# A nanobody against the helical face of a YlxR family protein

The target, a YlxR family protein from an unclassified Eggerthella, presents helices on which leucine, methionine and valine lie beside glutamate and glutamine. A binder must cover greasy side chains while accommodating polar neighbours that pay a price for leaving water.

Target sequence: MEKRTKQRTCIECRKACQKGELIRIVRTPDGQVEYDPSGKANGRGAYLCSLACLEKALQTHKLDKALRMKVNEEDNERIAQEVMSAVLD

Starting nanobody: QVQLQESGGGLVQAGGSLRLSCAASAANFSIFLMGWYRQAPGKERAAAAAASEGGYTYAADSVKGRFTISRDNAKNTVYLQMNSLKPEDTAVYYCAAHVLGRRSERYWGQGTQVTVSS

Folding the sequences together gives this model.
């Protein structure tokens, strides 16, 4: 079987990218919002192609609609910290 | 393509302060996550602080409350205000620019030495 490249659309800029190159933010089954660096966490996912797109999506509340939950400012700050920490490693 | 020039390092007594600057030569400074890394003798280079264009900041636990990063996008410059310095902060400090959305792409300055004496 040939392996297929999975693609997802960035919720901010609407560009399609390879899934492994995207930032995944997930709504977990227990209702938490988290950065998912593995891509394997259970839950509804939203994808961003870059930190810049993530920041715009956080500031304009696009994650609320994408994850079907309210994402508050404490969540925004935590998500940004998690993603920046991962980018810096 | 991107050139980074650090300044402001030097010798300072414990408890003192220094302010590092990093001037970037880049066509589109706003797309970068700008950061400061440090490498102490015998250690691996590690992130100390970072600032995005949108105003989010990161600081490593070891420097939280003591180091403050800021950026002036109009001047293509990022700053690291270092207060309450400890001998453990002795390191070469490197400015870094990360291309947003390209996790492997990173540009480095030449580094500036910070030495904190007890």
């Amino acid at each position: 079987m040939e392996k297929r490249t999975k693609q997802r659309t960035c919720i901010e800029c609407r560009k399609a990218c390879q899934k492994g190159e995207l930032i995944r933010i997930v709504r977990t089954p227990d209702g938490q919002v988290e950065y998912d660096p593995s891509g394997k966490a259970n839950g509804r996912g939203a994808y961003l192609c870059s930190l810049a797109c993530l920041e715009k999506a956080l500031q304009t509340h696009k994650l609320d609609k994408a994850l079907r939950m309210k994402v508050n400012e404490e969540d925004n700050e935590r998500i940004a910290q998690e993603v920046m920490s991962a980018v810096l490693d | 393509q991107v050139q980074l020039q650090e300044s402001g390092g030097g010798l300072v007594q414990a408890g003192g302060s220094l302010r590092l600057s990093c001037a970037a030569s880049a066509a589109n400074f706003s797309i970068f996550l700008m950061g400061w890394y440090r490498q102490a003798p015998g250690k691996e280079r590690a992130a100390a602080a970072a600032a995005s264009e949108g105003g989010y900041t990161y600081a490593a636990d070891s420097v939280k409350g003591r180091f403050t990063i800021s950026r002036d996008n109009a001047k293509n410059t990022v700053y690291l205000q270092m207060n309450s310095l400890k001998p453990e902060d002795t390191a070469v400090y490197y400015c870094a620019a990360h291309v947003l959305g390209r996790r492997s792409e990173r540009y480095w300055g030449q580094g500036t030495q910070v030495t904190v004496s007890s």

All structures are models, and every effect comes from comparing predicted interfaces rather than from measurement. Numbering runs sequentially along each chain, not by an antibody scheme. Every swap is in the binder, and each round is compared with the working design, the best so far.

At the start, binder L33 in CDR1 packs against target L51, M84, V87 and L88. Framework Y37 packs on target L88 and hydrogen-bonds to its backbone. CDR2 reaches target E55, Q59 and Q81, while CDR3 lies against target L51, V87 and L88.

## The loops around target L51 and E55

Round 1 combines G54Y in CDR2 with L100S and G101L in CDR3, and predicted affinity is essentially unchanged. Binder Y54 trades glycine's backbone hydrogen bonds to target E55 and Q59 for packing. Binder S100 gives up leucine's hold on target L51 and A52, while L101 reaches target I23, A86 and V87. Gains and losses may cancel, and the starting design stays.

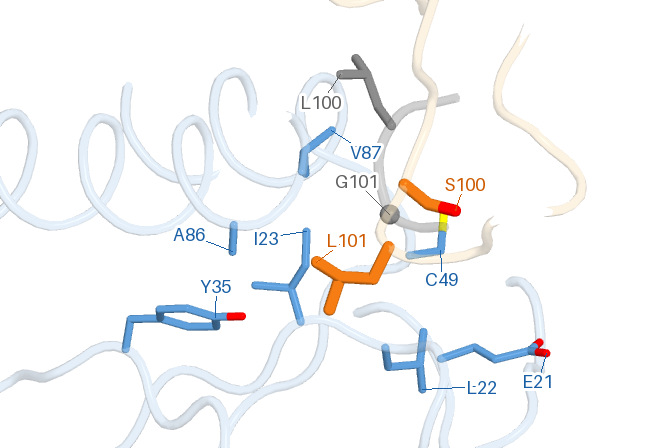
G101L and L100S near target I23, A86 and V87, with the old binder laid onto the new pose, old side chains gray, new ones orange and target residues blue. Each close-up shows one of several predicted models, with close polar atoms joined by dashes; the text follows the consensus of the predictions, so the two can differ.

Round 2 tries L33H, Y56R and R106I, which together underperform badly in silico. No reliable pose emerges. Replacing binder L33 and Y56 with more polar residues could disrupt their shared packing on target M84, but the swaps cannot be judged separately.

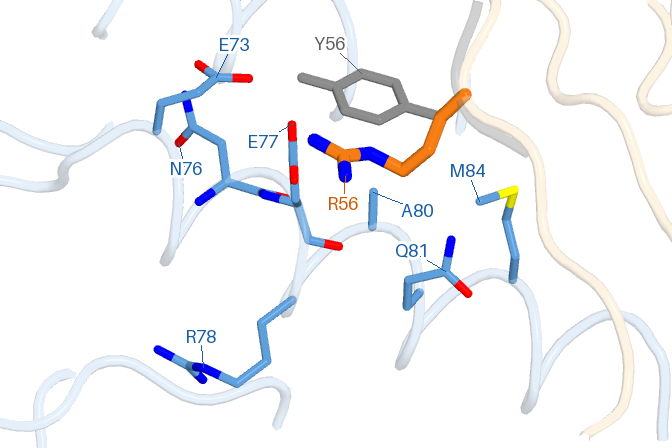
Y56R near target E77, A80 and M84, with the variant laid onto the earlier pose.

In round 3, G54D, G101L and R106D are predicted to destabilize the complex. Binder D54 loses the hydrogen bond to target Q59 and puts a negative charge beside target E55, a plausible repulsion. Binder L101 packs on target E21 and L22, and D106 drops arginine's bonds to the backbone of target V87 and D89.

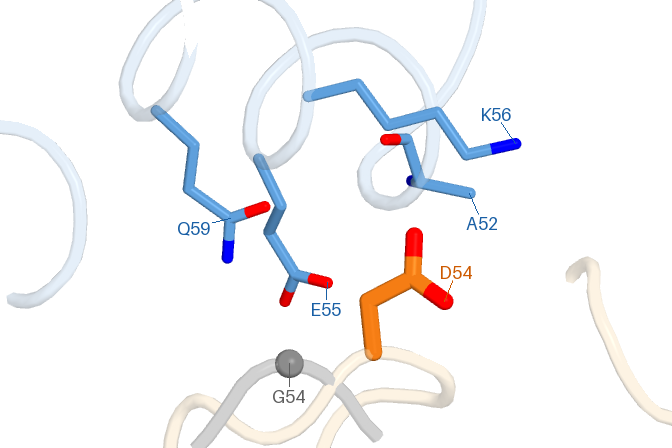
G54D beside target E55 and Q59.

## CDR1 and CDR2 around target M84

Round 4 makes L33Y alone, and predicted affinity is lower. The model cannot place this variant confidently. Leucine sits among hydrophobic target side chains, where a larger, rigid ring with a hydroxyl probably fits poorly.

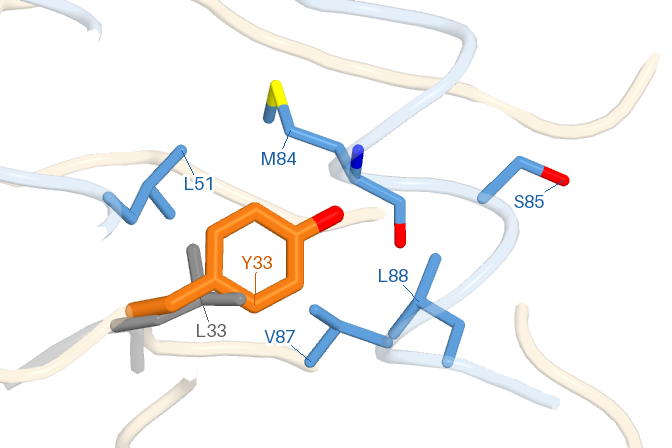
L33Y among target L51, M84, V87 and L88.

Round 5 brings L33E, S52T and Y56D, with a strongly negative predicted effect. There is no dependable pose to inspect. Burying acids where leucine and tyrosine packed is likely costly, particularly near target E55, and the part played by binder T52 is unknown.

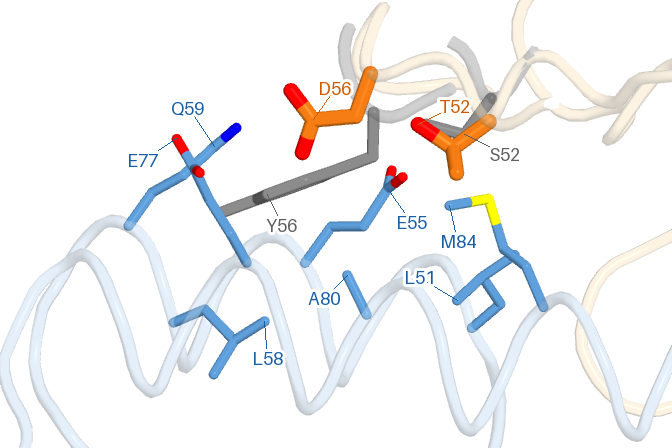
Y56D and S52T near target E55, L58 and M84, with the variant laid onto the earlier pose.

Round 6 tests Y58V in CDR2, which outperforms the working design in silico. Tyrosine lay on target M84, S85 and L88. Valine packs on target Q81 and M84, and binder S52 now touches that methionine too. The compact side chain may let CDR2 settle more snugly against the helix. Y58V is carried forward.

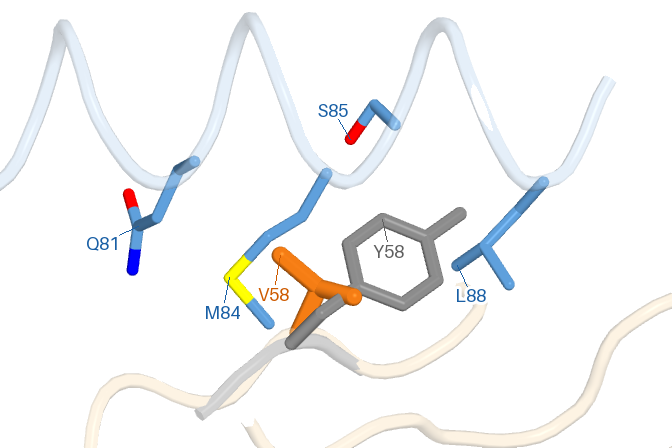
Y58V beside target Q81, M84, S85 and L88.

With G54D, Y56F and L100Y in round 7, predicted affinity is much lower. The binding pose is uncertain. An acid again appears at a position that faces target E55, but the lost hydroxyl at binder 56 or the ring at binder 100, where leucine touched target I23 and V87, could also matter.

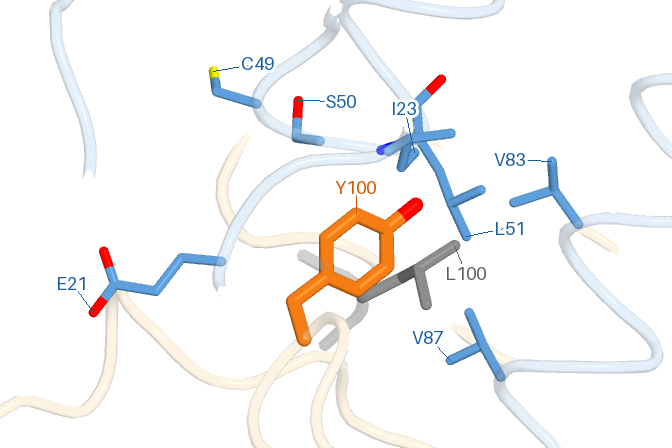
L100Y near target I23, L51 and V87.

Round 8 introduces S52D, V58L and G101A, predicted to destabilize the complex severely. The pose shifts. Binder D52 bonds to the backbone of target L51 and A52, abandoning serine's partner, target E55, perhaps through charge repulsion. Binder L58 packs on target M84 and L88, and A101 on target E21. Meanwhile binder L33 and Y37 both lose their packing on target L88, and L33 also leaves target M84.

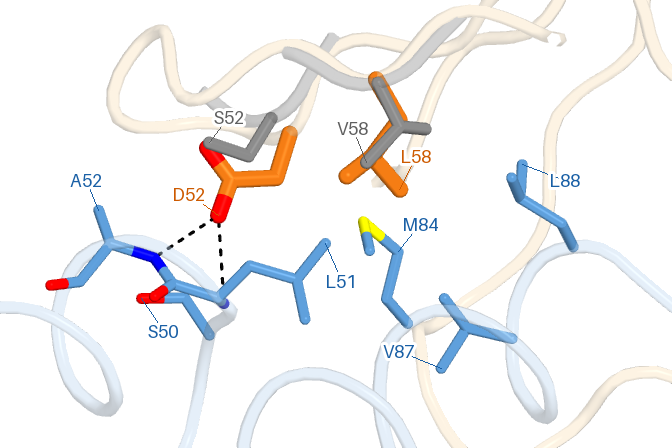
V58L and S52D near target L51, A52, M84 and L88, with the old binder laid onto the new pose.

Round 9 applies S52R, G54K and R106S, and the predicted effect is negative. Binder R52 forms a salt bridge with target E55, and K54 keeps the backbone bond to it. However, binder S106 and Y37 lack the former hydrogen bonds to the target backbone, and binder R102 approaches the like charge of target K15. A new salt bridge does not guarantee a better interface.

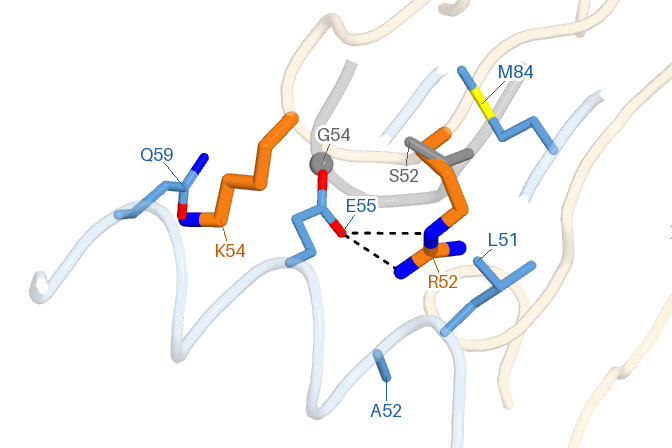
S52R and G54K near target L51, E55 and Q59.

## CDR3 and CDR1 around target V87

Round 10 isolates R106D, and the predicted effect is neutral. The hydrogen bond from binder R106 to the backbone of target V87 disappears, so it seems to contribute little. This points toward the other swaps in round 3, although that round used an earlier design. Arginine stays.

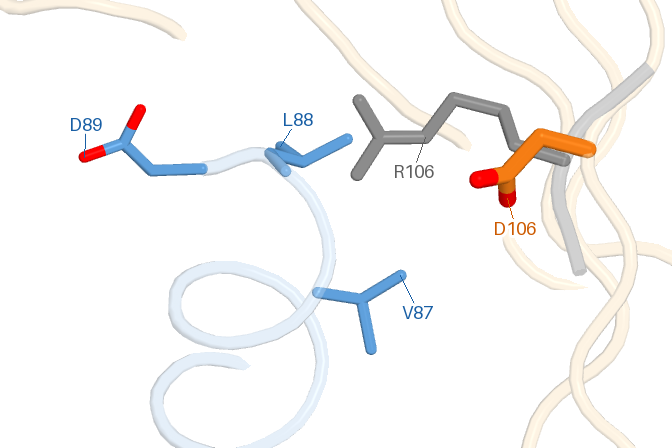
R106D near target V87, L88 and D89.

G101P, in round 11, leaves predicted affinity about level. Glycine only grazed target E21 and C49, whereas proline packs on E21. That peripheral contact brings no apparent benefit, and the swap is not kept.

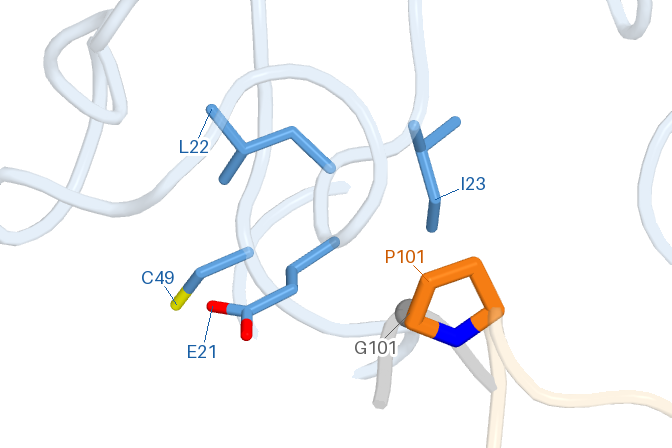
G101P near target E21 and C49.

Round 12 makes L33V, which underperforms by a wide margin in silico. Valine retains target V87 but loses L51, M84 and L88. The pose shifts, and binder T57 loses its backbone bond to target Q81. Since tyrosine also fares worse here, leucine's size and shape appear to matter beyond simple hydrophobicity.

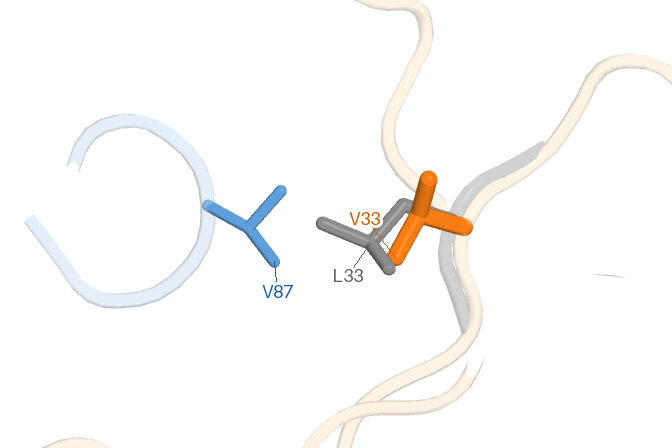
L33V beside target V87, with the old binder laid onto the new pose.

Round 13 combines L33F, S52R and L100F, and predicted affinity is far lower. No trustworthy pose is found. A ring at binder 33 echoes round 4, though the other swaps may share responsibility.

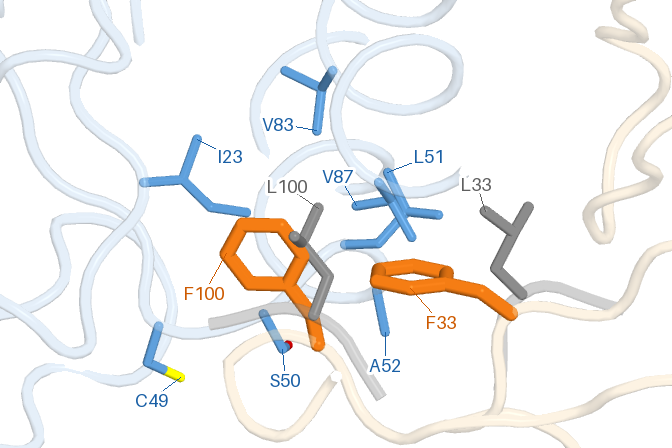
L100F and L33F near target I23, L51 and V87, with the variant laid onto the earlier pose.

In round 14, S104I in CDR3 is predicted to stabilize the complex. Serine had no persistent target contact, while isoleucine packs on target V87. Binder L100 moves from target I23 to L51, and binder L33 loses target L88. The added nonpolar cover on target V87 plausibly outweighs the losses. S104I joins the working design.

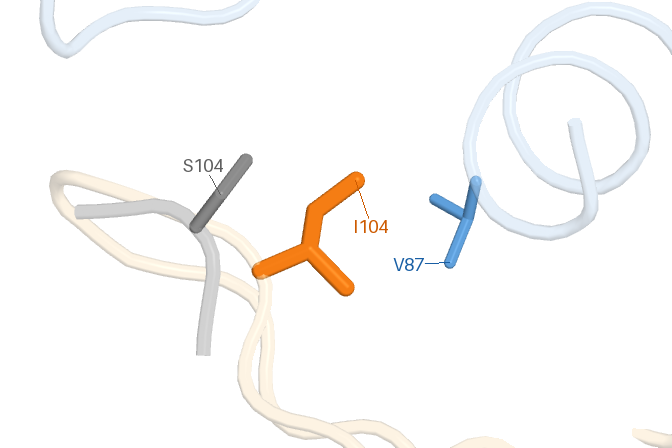
S104I beside target V87.

Round 15 pairs F29V and S30P in CDR1 with H98F in CDR3, and the predicted effect is positive. Binder 29 and 30 make no lasting target contact before or after. Binder F98 covers target V87 and L88 as histidine did, but with a less polar ring. Binder F32 gains target L51 and V87 as L100 releases them, and binder L33 trades target L51 for L88. Either a reshaped CDR1 or the greasier ring could be responsible, and all three swaps are kept.

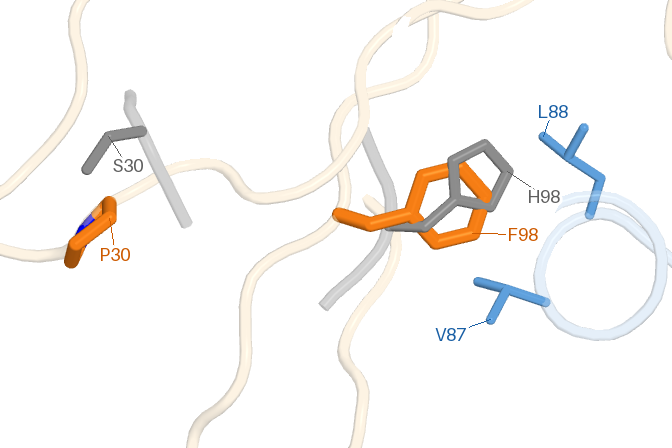
H98F and S30P, with target V87 and L88.

## The tip of CDR3

Round 16 tests R103G, which performs on a par with the working design in silico. Neither residue holds a target contact, consistent with a position facing solvent. The swap is set aside.

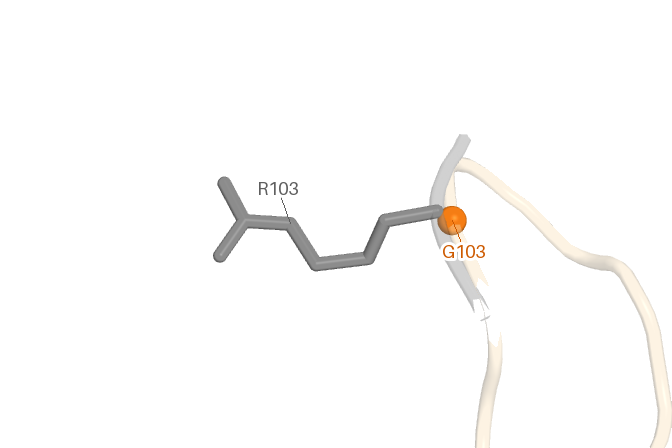
R103G, with no target residue close enough to draw.

Round 17 tries G101E, and predicted affinity hardly moves. Like the glycine it replaces, the glutamate stays clear of the target, so its charge probably remains in water. Glycine is retained.

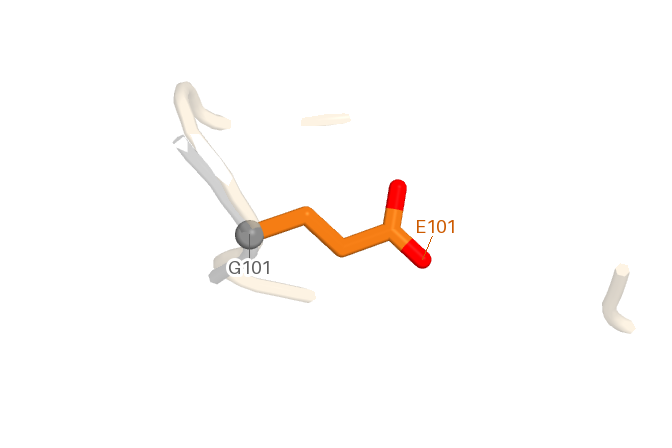
G101E, with no target residue near enough to show.

## The whole interface

The best design comes from round 15 and carries F29V, S30P, Y58V, H98F and S104I. It far outperforms the start in silico, with a confidently modelled interface.

Final nanobody: QVQLQESGGGLVQAGGSLRLSCAASAANVPIFLMGWYRQAPGKERAAAAAASEGGYTVAADSVKGRFTISRDNAKNTVYLQMNSLKPEDTAVYYCAAFVLGRRIERYWGQGTQVTVSS

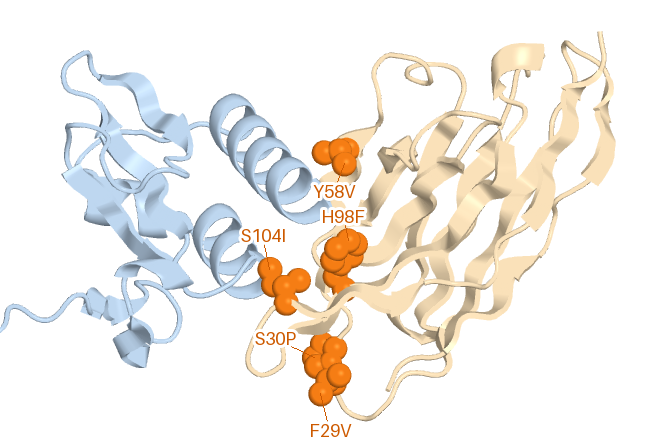
The final complex, with the target pale blue, the binder pale orange and side chains that differ from the start as orange spheres.

The predictions favor close nonpolar cover of target L51, M84, V87 and L88. On the binder, that means leucine at 33, compact valine at 58 and isoleucine at 104. Binder F32 and F98 extend the cover, while framework Y37, A47 and A50 surround target L88, although their individual contributions are untested.

Along the polar rim, the favored design keeps small, neutral S52 and G54 hydrogen-bonded to target E55, with G54 also reaching target Q59. Binder Y56 lies across target E55, L58, E77 and A80, and the backbone of binder T57 bonds to target Q81. Binder 101, 103 and 106 tolerate the single swaps tried, without gain.

The predictions argue most directly against replacing binder L33 with shorter valine or bulkier tyrosine. They also disfavor charged residues at binder 52, 54 and 56, though that evidence comes only from combined swaps.